The target is a SnoaL-like domain-containing protein from Erysipelotrichaceae.

Target sequence: MDVSKVLENYVAGLNSGKADQVASLFAEECSFVDGGARLLKFPDVVASGREGVKNAFEGVFKTYSVEAKIVKLNPNSMEYDVELAGLHIPCIGAATCNKDGLITEYIVRPR

Starting minibinder: MLDEDFDEFKEEIESSDLTLEELIEKLREKFEELSKDSKYSSGDIFAFALSILQYWKEKKAKQ

Backbone model:
Amino acid sequence: MDVSKVLENYVAGLNSGKADQVASLFAEECSFVDGGARLLKFPDVVASGREGVKNAFEGVFKTYSVEAKIVKLNPNSMEYDVELAGLHIPCIGAATCNKDGLITEYIVRPR
Amino acid sequence: MLDEDFDEFKEEIESSDLTLEELIEKLREKFEELSKDSKYSSGDIFAFALSILQYWKEKKAKQ
């Protein structure tokens, strides 16, 4: 599967509010680091493995809905905007996928 | 339970005139403390900190 399609599916997962949908895009062993939180001067949101990603998003989705929209899509990265709790978080994210099209590494920074 | 931590922050926000910078520093300290506890995911901690920040903003808007 094309990595740019996986990134589109990630954004769809964010918009769905379903932690399982987001986590299903990740390999069983993977690294997830969301630095969008740096906009608030918070530590990165870090998770390890598909189960870790699921747990992290369950933690967020219990309280908050997320609206996300891709601004620019590249082969292995995207610029996207996140609306969360009245905050606007412009992000850039990059993914590495294995041969099965599952994410093994995902890194996000505010842009 | 994060309920007790949340109530403590609410009490401090109600009783003190915390600046945003002071609040963020307290939240970062709590973030580090909670990260050492395996029962909390990074998403749980993020949502907690964000909820405290939202509470603070709501109180400031009424001043």
């Amino acid at each position: 599967m094309d990595v740019s399609k996986v990134l589109e599916n990630y954004v769809a997962g964010l918009n769905s509010g379903k932690a399982d949908q987001v986590a299903s895009l990740f390999a069983e062993e993977c690294s997830f680091v969301d630095g969008g939180a740096r906009l608030l001067k918070f530590p990165d949101v870090v998770a390890s493995g598909r189960e870790g990603v699921k747990n992290a998003f369950e933690g967020v989705f219990k309280t908050y809905s997320v609206e996300a929209k891709i601004v620019k899509l590249n082969p292995n990265s995207m610029e996207y905007d996140v609306e969360l709790a009245g905050l606007h978080i412009p992000c850039i994210g990059a993914a590495t996928c294995n041969k099965d099209g599952l994410i093994t590494e995902y890194i996000v920074r505010p842009r | 339970m994060l309920d007790e931590d949340f109530d403590e922050f609410k009490e401090e926000i109600e009783s003190s005139d915390l600046t945003l910078e002071e609040l963020i520093e307290k939240l970062r300290e709590k973030f580090e403390e909670l990260s050492k506890d395996s029962k909390y995911s990074s998403g749980d901690i993020f949502a907690f900190a964000l909820s405290i920040l939202q509470y603070w903003k709501e109180k400031k808007a009424k001043q």

All structures and binding changes here are computed predictions, not laboratory measurements.

## Step 1: L27A

Would L27A help or hurt the interaction with the target? The prediction is that it hurts.

In helix 2 of the binder, L27 rests against F42, an aromatic residue in a target loop. Alanine still reaches the ring, but probably covers it less well. Elsewhere, binder R28 gains contact with target P43, and binder L50 loses target A85. The starting design remains the template, the best design so far, on which each step builds.

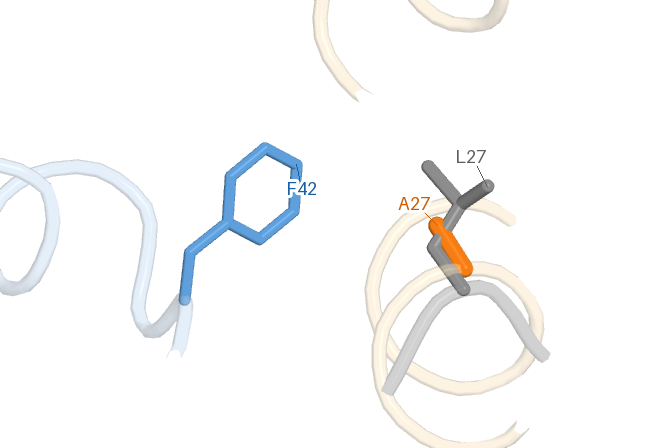
L27A beside target F42, with the old side chain gray, the new one orange and target residues blue. Each close-up shows one of several predicted models, with close polar atoms joined by dashes; some don't hold up in repeat predictions, and the text doesn't count them.

## Step 2: A47Y

If the template acquires A47Y, which way does predicted binding move? Sharply downward.

A47, in binder helix 3, lies against target Y64. With tyrosine there, the binder cannot be placed reliably, so its new contacts are unknown. A likely explanation is that the ring needs more room than this site offers. A47 stays.

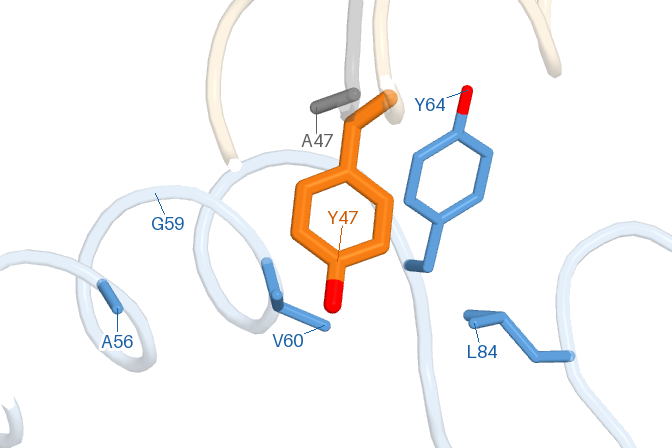
A47Y with target A56, G59, V60, Y64 and L84.

## Step 3: R28E/D44E

How would binding shift if the binder took on R28E/D44E? It is expected to weaken greatly.

Binder R28 donates a hydrogen bond to the backbone of target K41. Glutamate cannot do this, and only grazes target P43. In helix 3, D44 forms a salt bridge with target K62, whereas E44 lies against target G59. This step cannot divide the loss between the substitutions, and neither is kept.

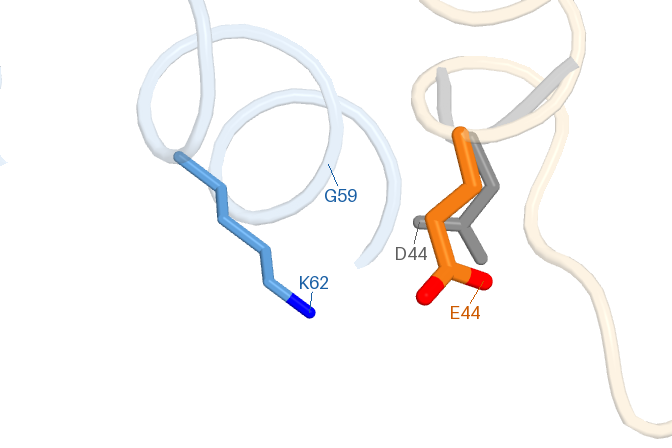
D44E with target G59 and K62.

## Step 4: L27I/A47I

Is the L27I/A47I variant a stronger or weaker binder than the template? Much weaker, as modelled.

I27 keeps leucine's contact with target F42. I47 reaches beyond target Y64 to V60 and T63, but binder S51 loses its hydrogen bonds to Y64. Extra bulk at 47 may disturb that pairing, which would fit step 2, although L27I could also contribute. The template is unchanged.

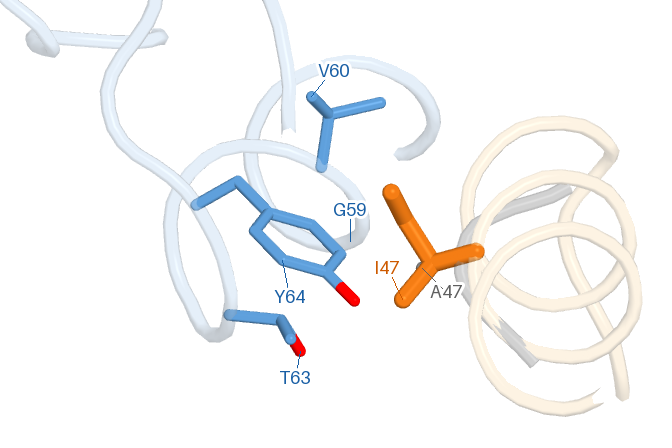
A47I with target G59, V60, T63 and Y64.

## Step 5: L27Q

Is L27Q something I'd regret ordering, binding-wise? Probably, since predicted binding gets worse.

Leucine touches target F42, while glutamine makes no lasting contact with the target. Neighbouring R28 also loses its hydrogen bond to the target K41 backbone. Together with L27A, this suggests that the position needs a side chain both sizeable and nonpolar. L27 stays.

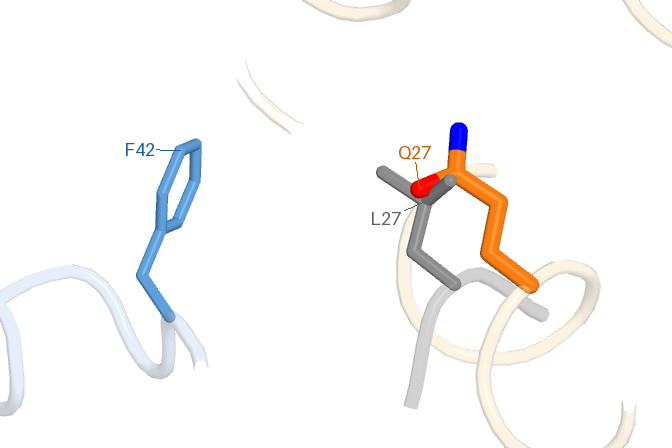
L27Q beside target F42.

## Step 6: A49S

Could you assess whether A49S makes this a better or a worse binder? Neither; the predictions are comparable.

A49, in helix 3, also touches target F42, and serine preserves that contact. Binder R28 picks up target P43 and binder L53 picks up F42, with no evident benefit. Serine is close to alanine in size, which may be why it is tolerated. The template keeps A49.

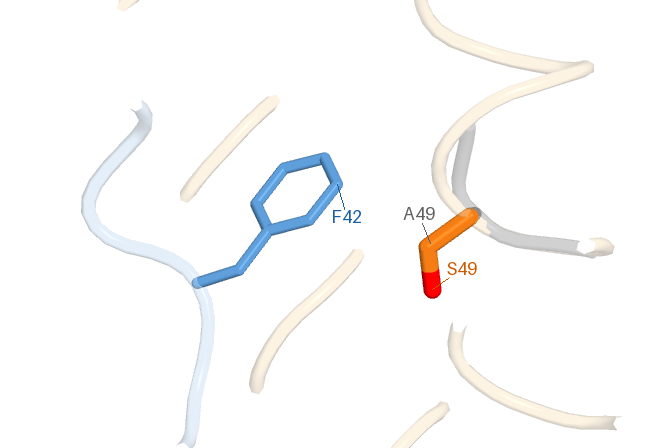
A49S beside target F42.

## Step 7: I24L/F31Q

Would I24L/F31Q help or hurt the interaction? It is predicted to help.

Both positions lie in helix 2. I24 only brushes target L40, K41 and F42, whereas L24 settles against F42, perhaps because its branch sits farther from the backbone. Q31 touches target F42 and P43 just as F31 does, so those contacts do not require an aromatic ring. Neither substitution is tested alone, so the credit belongs to the pair. This variant becomes the template.

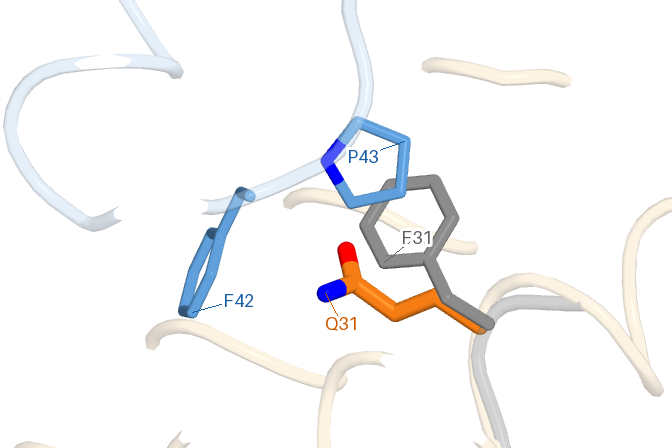
F31Q with target F42 and P43.

## Step 8: A49Y

Suppose the template acquires A49Y: in which direction does binding move? Far downward, by prediction.

Tyrosine extends alanine's contact with target F42 to P43. Binder L27 and Q31, however, lose F42, and binder L53 shifts from target L40 to F42. The large ring seems to crowd the place where F42 sits between the binder's helices, displacing established contacts. A49 stays.

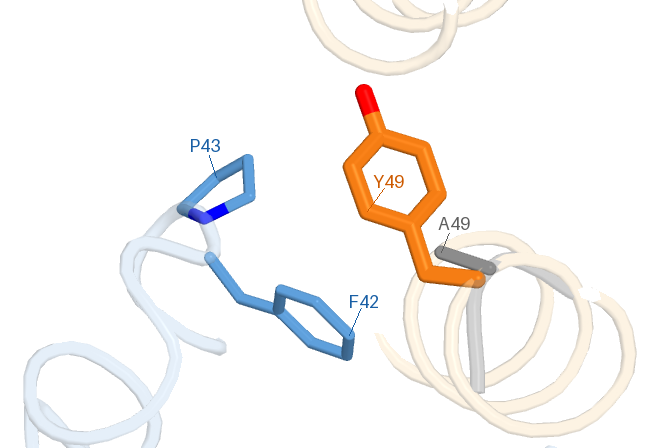
A49Y with target F42 and P43.

## Step 9: R28E/S42T

How would binding shift with R28E/S42T? It would likely weaken, according to the prediction.

In this template, binder R28 leans on target P43, while E28 has no persistent partner. Binder S42, in helix 3, touches V45 and V46 on a target strand and hydrogen-bonds to the V46 backbone. Threonine retains all of this and adds target A56. Elsewhere, binder Q31 loses target F42. Suspicion falls on R28E, which also appears in step 3, but it is never isolated. Neither substitution is kept.

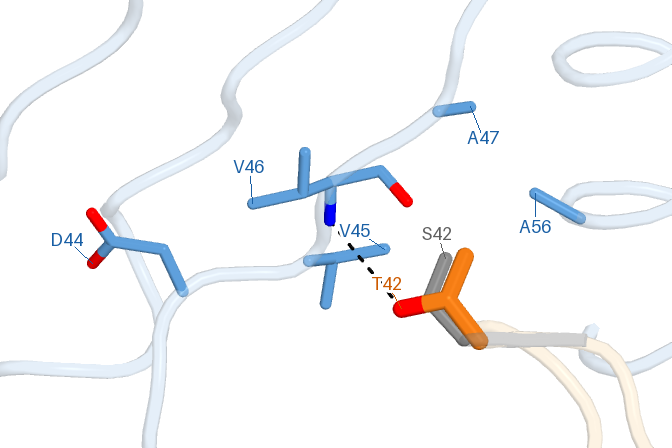
Binder S42T with target D44, V45, V46, A47 and A56.

## Step 10: S42A

Is the S42A variant stronger or weaker than the template? Its computed binding is about on par.

Alanine still touches target V45, but gives up serine's contact and hydrogen bond with target V46. That bond apparently adds little, perhaps because these polar groups can bond to water instead. The template retains S42.

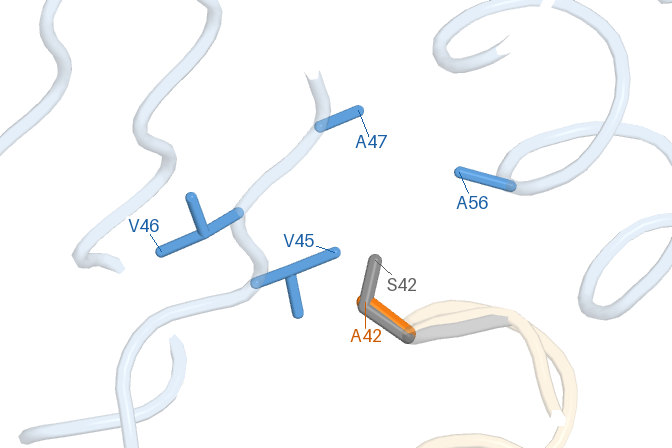
Binder S42A with target V45, V46, A47 and A56.

## Step 11: G43N

Would I regret ordering G43N? Probably; predicted binding is far worse.

Binder G43, in helix 3, makes only glancing contact with target V45, A56, G59 and V60. With asparagine, no dependable arrangement of the complex emerges. Glycine probably lets the helix approach this surface closely, leaving too little room for asparagine's side chain. G43 stays.

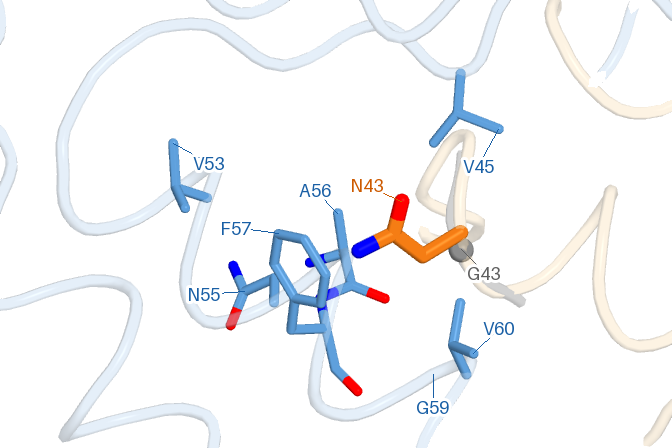
Binder G43N, laid onto the template's pose, with target residues including V45, A56, G59 and V60.

## Step 12: D44E

Does D44E turn this into a better or a worse binder? A better one, in the prediction.

Here binder D44 lacks its original salt bridge and only skims target G59, as does E44. Binder L50 loses target A85. These contacts do not explain the gain, though glutamate generally suits a helix better than aspartate does. The result casts further suspicion on R28E in step 3, albeit on a different template. E44 is carried forward.

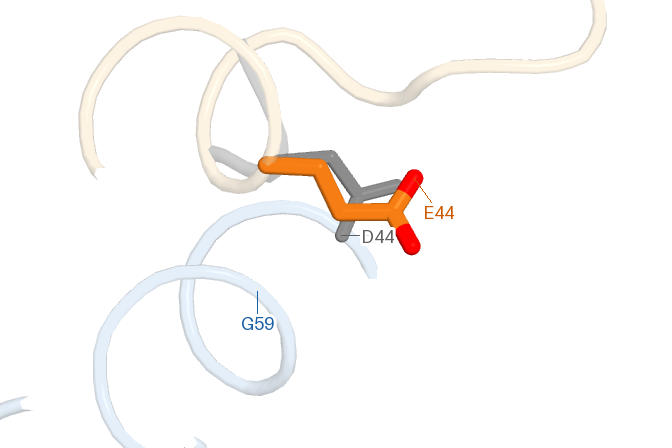
Binder D44E beside target G59.

## Step 13: A49L

Would A49L help or hurt? It hurts the modelled interaction.

Like alanine, leucine touches target F42. Some contacts appear elsewhere, including binder L24 with target K41, but binder R28 loses target P43, Q31 loses F42, and L53 trades target L40 for F42. This looks like a milder form of the crowding inferred for tyrosine. Even beside an aromatic ring, a larger hydrophobic residue need not fit better. A49 stays.

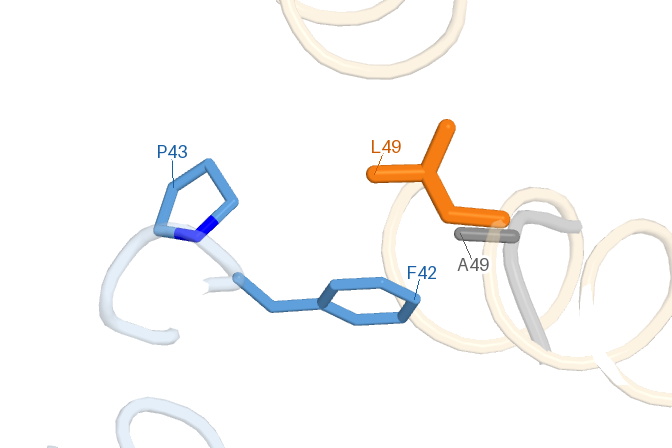
A49L with target F42 and P43.

## Step 14: A49E/L53V

If the template takes on A49E/L53V, where does binding go? The prediction drops steeply.

E49 still touches target F42, but puts a charge beside the nonpolar ring. Farther along helix 3, L53 contacts target L40, whereas V53 contacts F42 instead. Binder L27 and Q31 lose F42, and R28 loses target P43. The pattern resembles the other enlargements at 49, although L53V may share responsibility. Neither is kept.

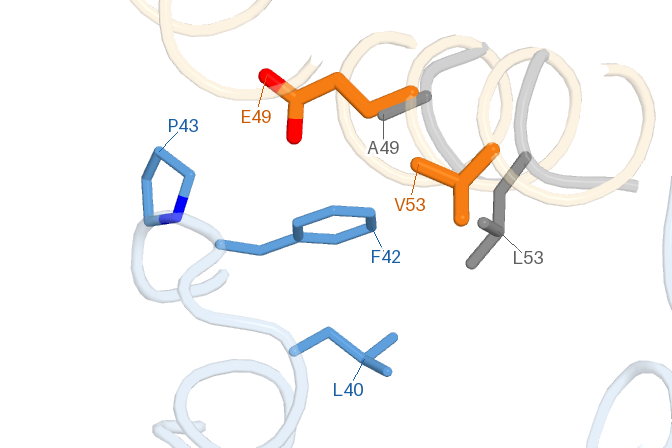
A49E/L53V with target L40, F42 and P43.

## Step 15: S35I/F46L

How would binding shift if the binder took on S35I/F46L? It is expected to strengthen.

S35, in helix 2, has no regular contact with the target. Isoleucine reaches target P43, offering a nonpolar surface to the proline ring, and binder E32 meets P43 too, while R28 leaves it. In helix 3, F46 touches target A37, F42, V45 and L84, but L46 keeps only V45. Binder L50 regains target A85, and L53 loses target L40. This step alone cannot assign the gain. Both substitutions enter the template.

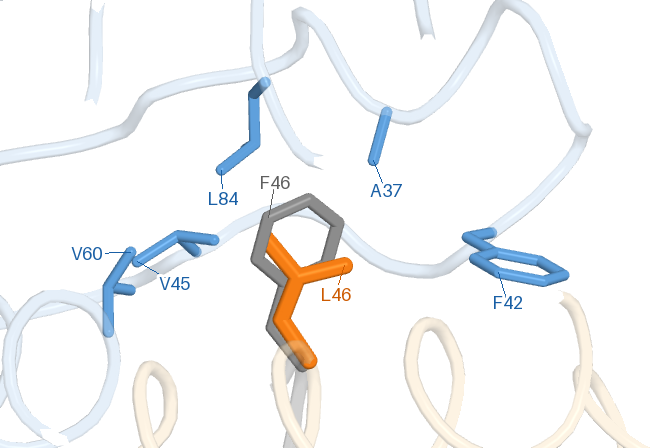
Binder F46L with target A37, F42, V45, V60 and L84.

## Step 16: L46F

Is the L46F variant stronger or weaker than the template? Neither; it is predicted to bind about as well.

Phenylalanine again extends from target V45 to A37, F42 and L84. Binder L53 recovers target L40, and Q54 gains target A85, yet the broader contact brings no clear advantage. Since reversing F46L preserves the previous step's gain, that gain most likely comes from S35I. The template keeps L46.

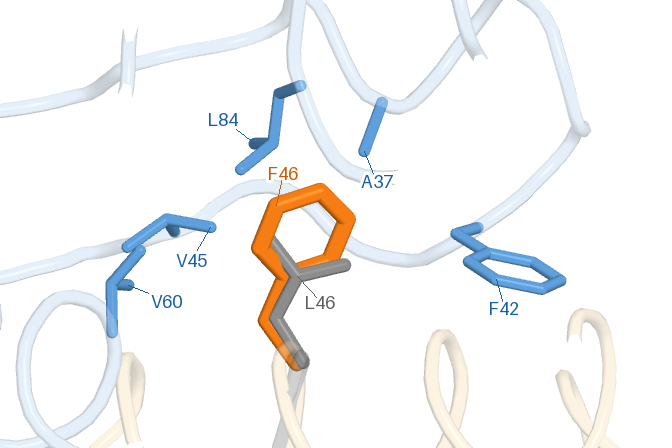
Binder L46F with target A37, F42, V45, V60 and L84.

## What this target wants

The best design overall carries I24L/F31Q/S35I/D44E/F46L. Its interface is modelled with confidence, and its predicted binding is far better than that of the starting design.

Final sequence: MLDEDFDEFKEEIESSDLTLEELLEKLREKQEELIKDSKYSSGEILAFALSILQYWKEKKAKQ

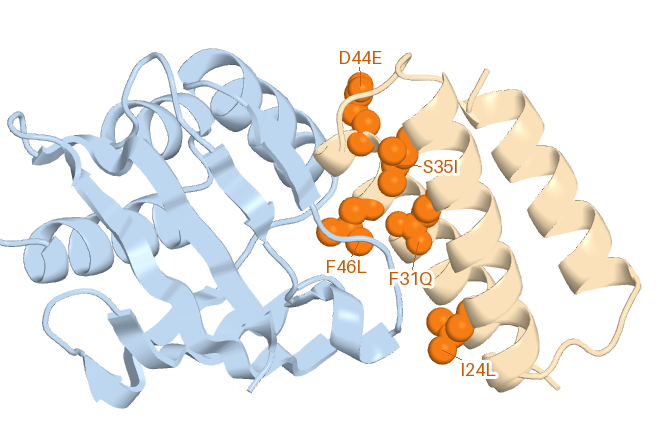
The final complex, with the target pale blue, the binder pale orange and side chains that differ from the start shown as orange spheres.

The predictions favor a binder that surrounds target F42 and P43. Binder L24, L27, Q31 and A49 meet F42, while Q31, E32 and I35 meet P43. Positions 27 and 35 appear to prefer substantial nonpolar side chains, and 49 a small one, either alanine or serine. Leucine at 24 and glutamine at 31 are supported as a pair.

Along binder helix 3, the predictions favor glycine at 43, glutamate at 44 and alanine at 47. A47, L50 and S51 engage target Y64, with S51 supplying hydrogen bonds and L50 also reaching target L84 and A85. Binder S41, in the preceding loop, hydrogen-bonds to the backbone of target N55, though neither it nor L50 or S51 is tested by substitution. Against target V45, binder position 42 accepts serine or alanine, and 46 accepts leucine or phenylalanine.

The predictions argue against added bulk at binder positions 43, 47 and 49, against a tiny or polar side chain at 27 and, less certainly, against glutamate at 28.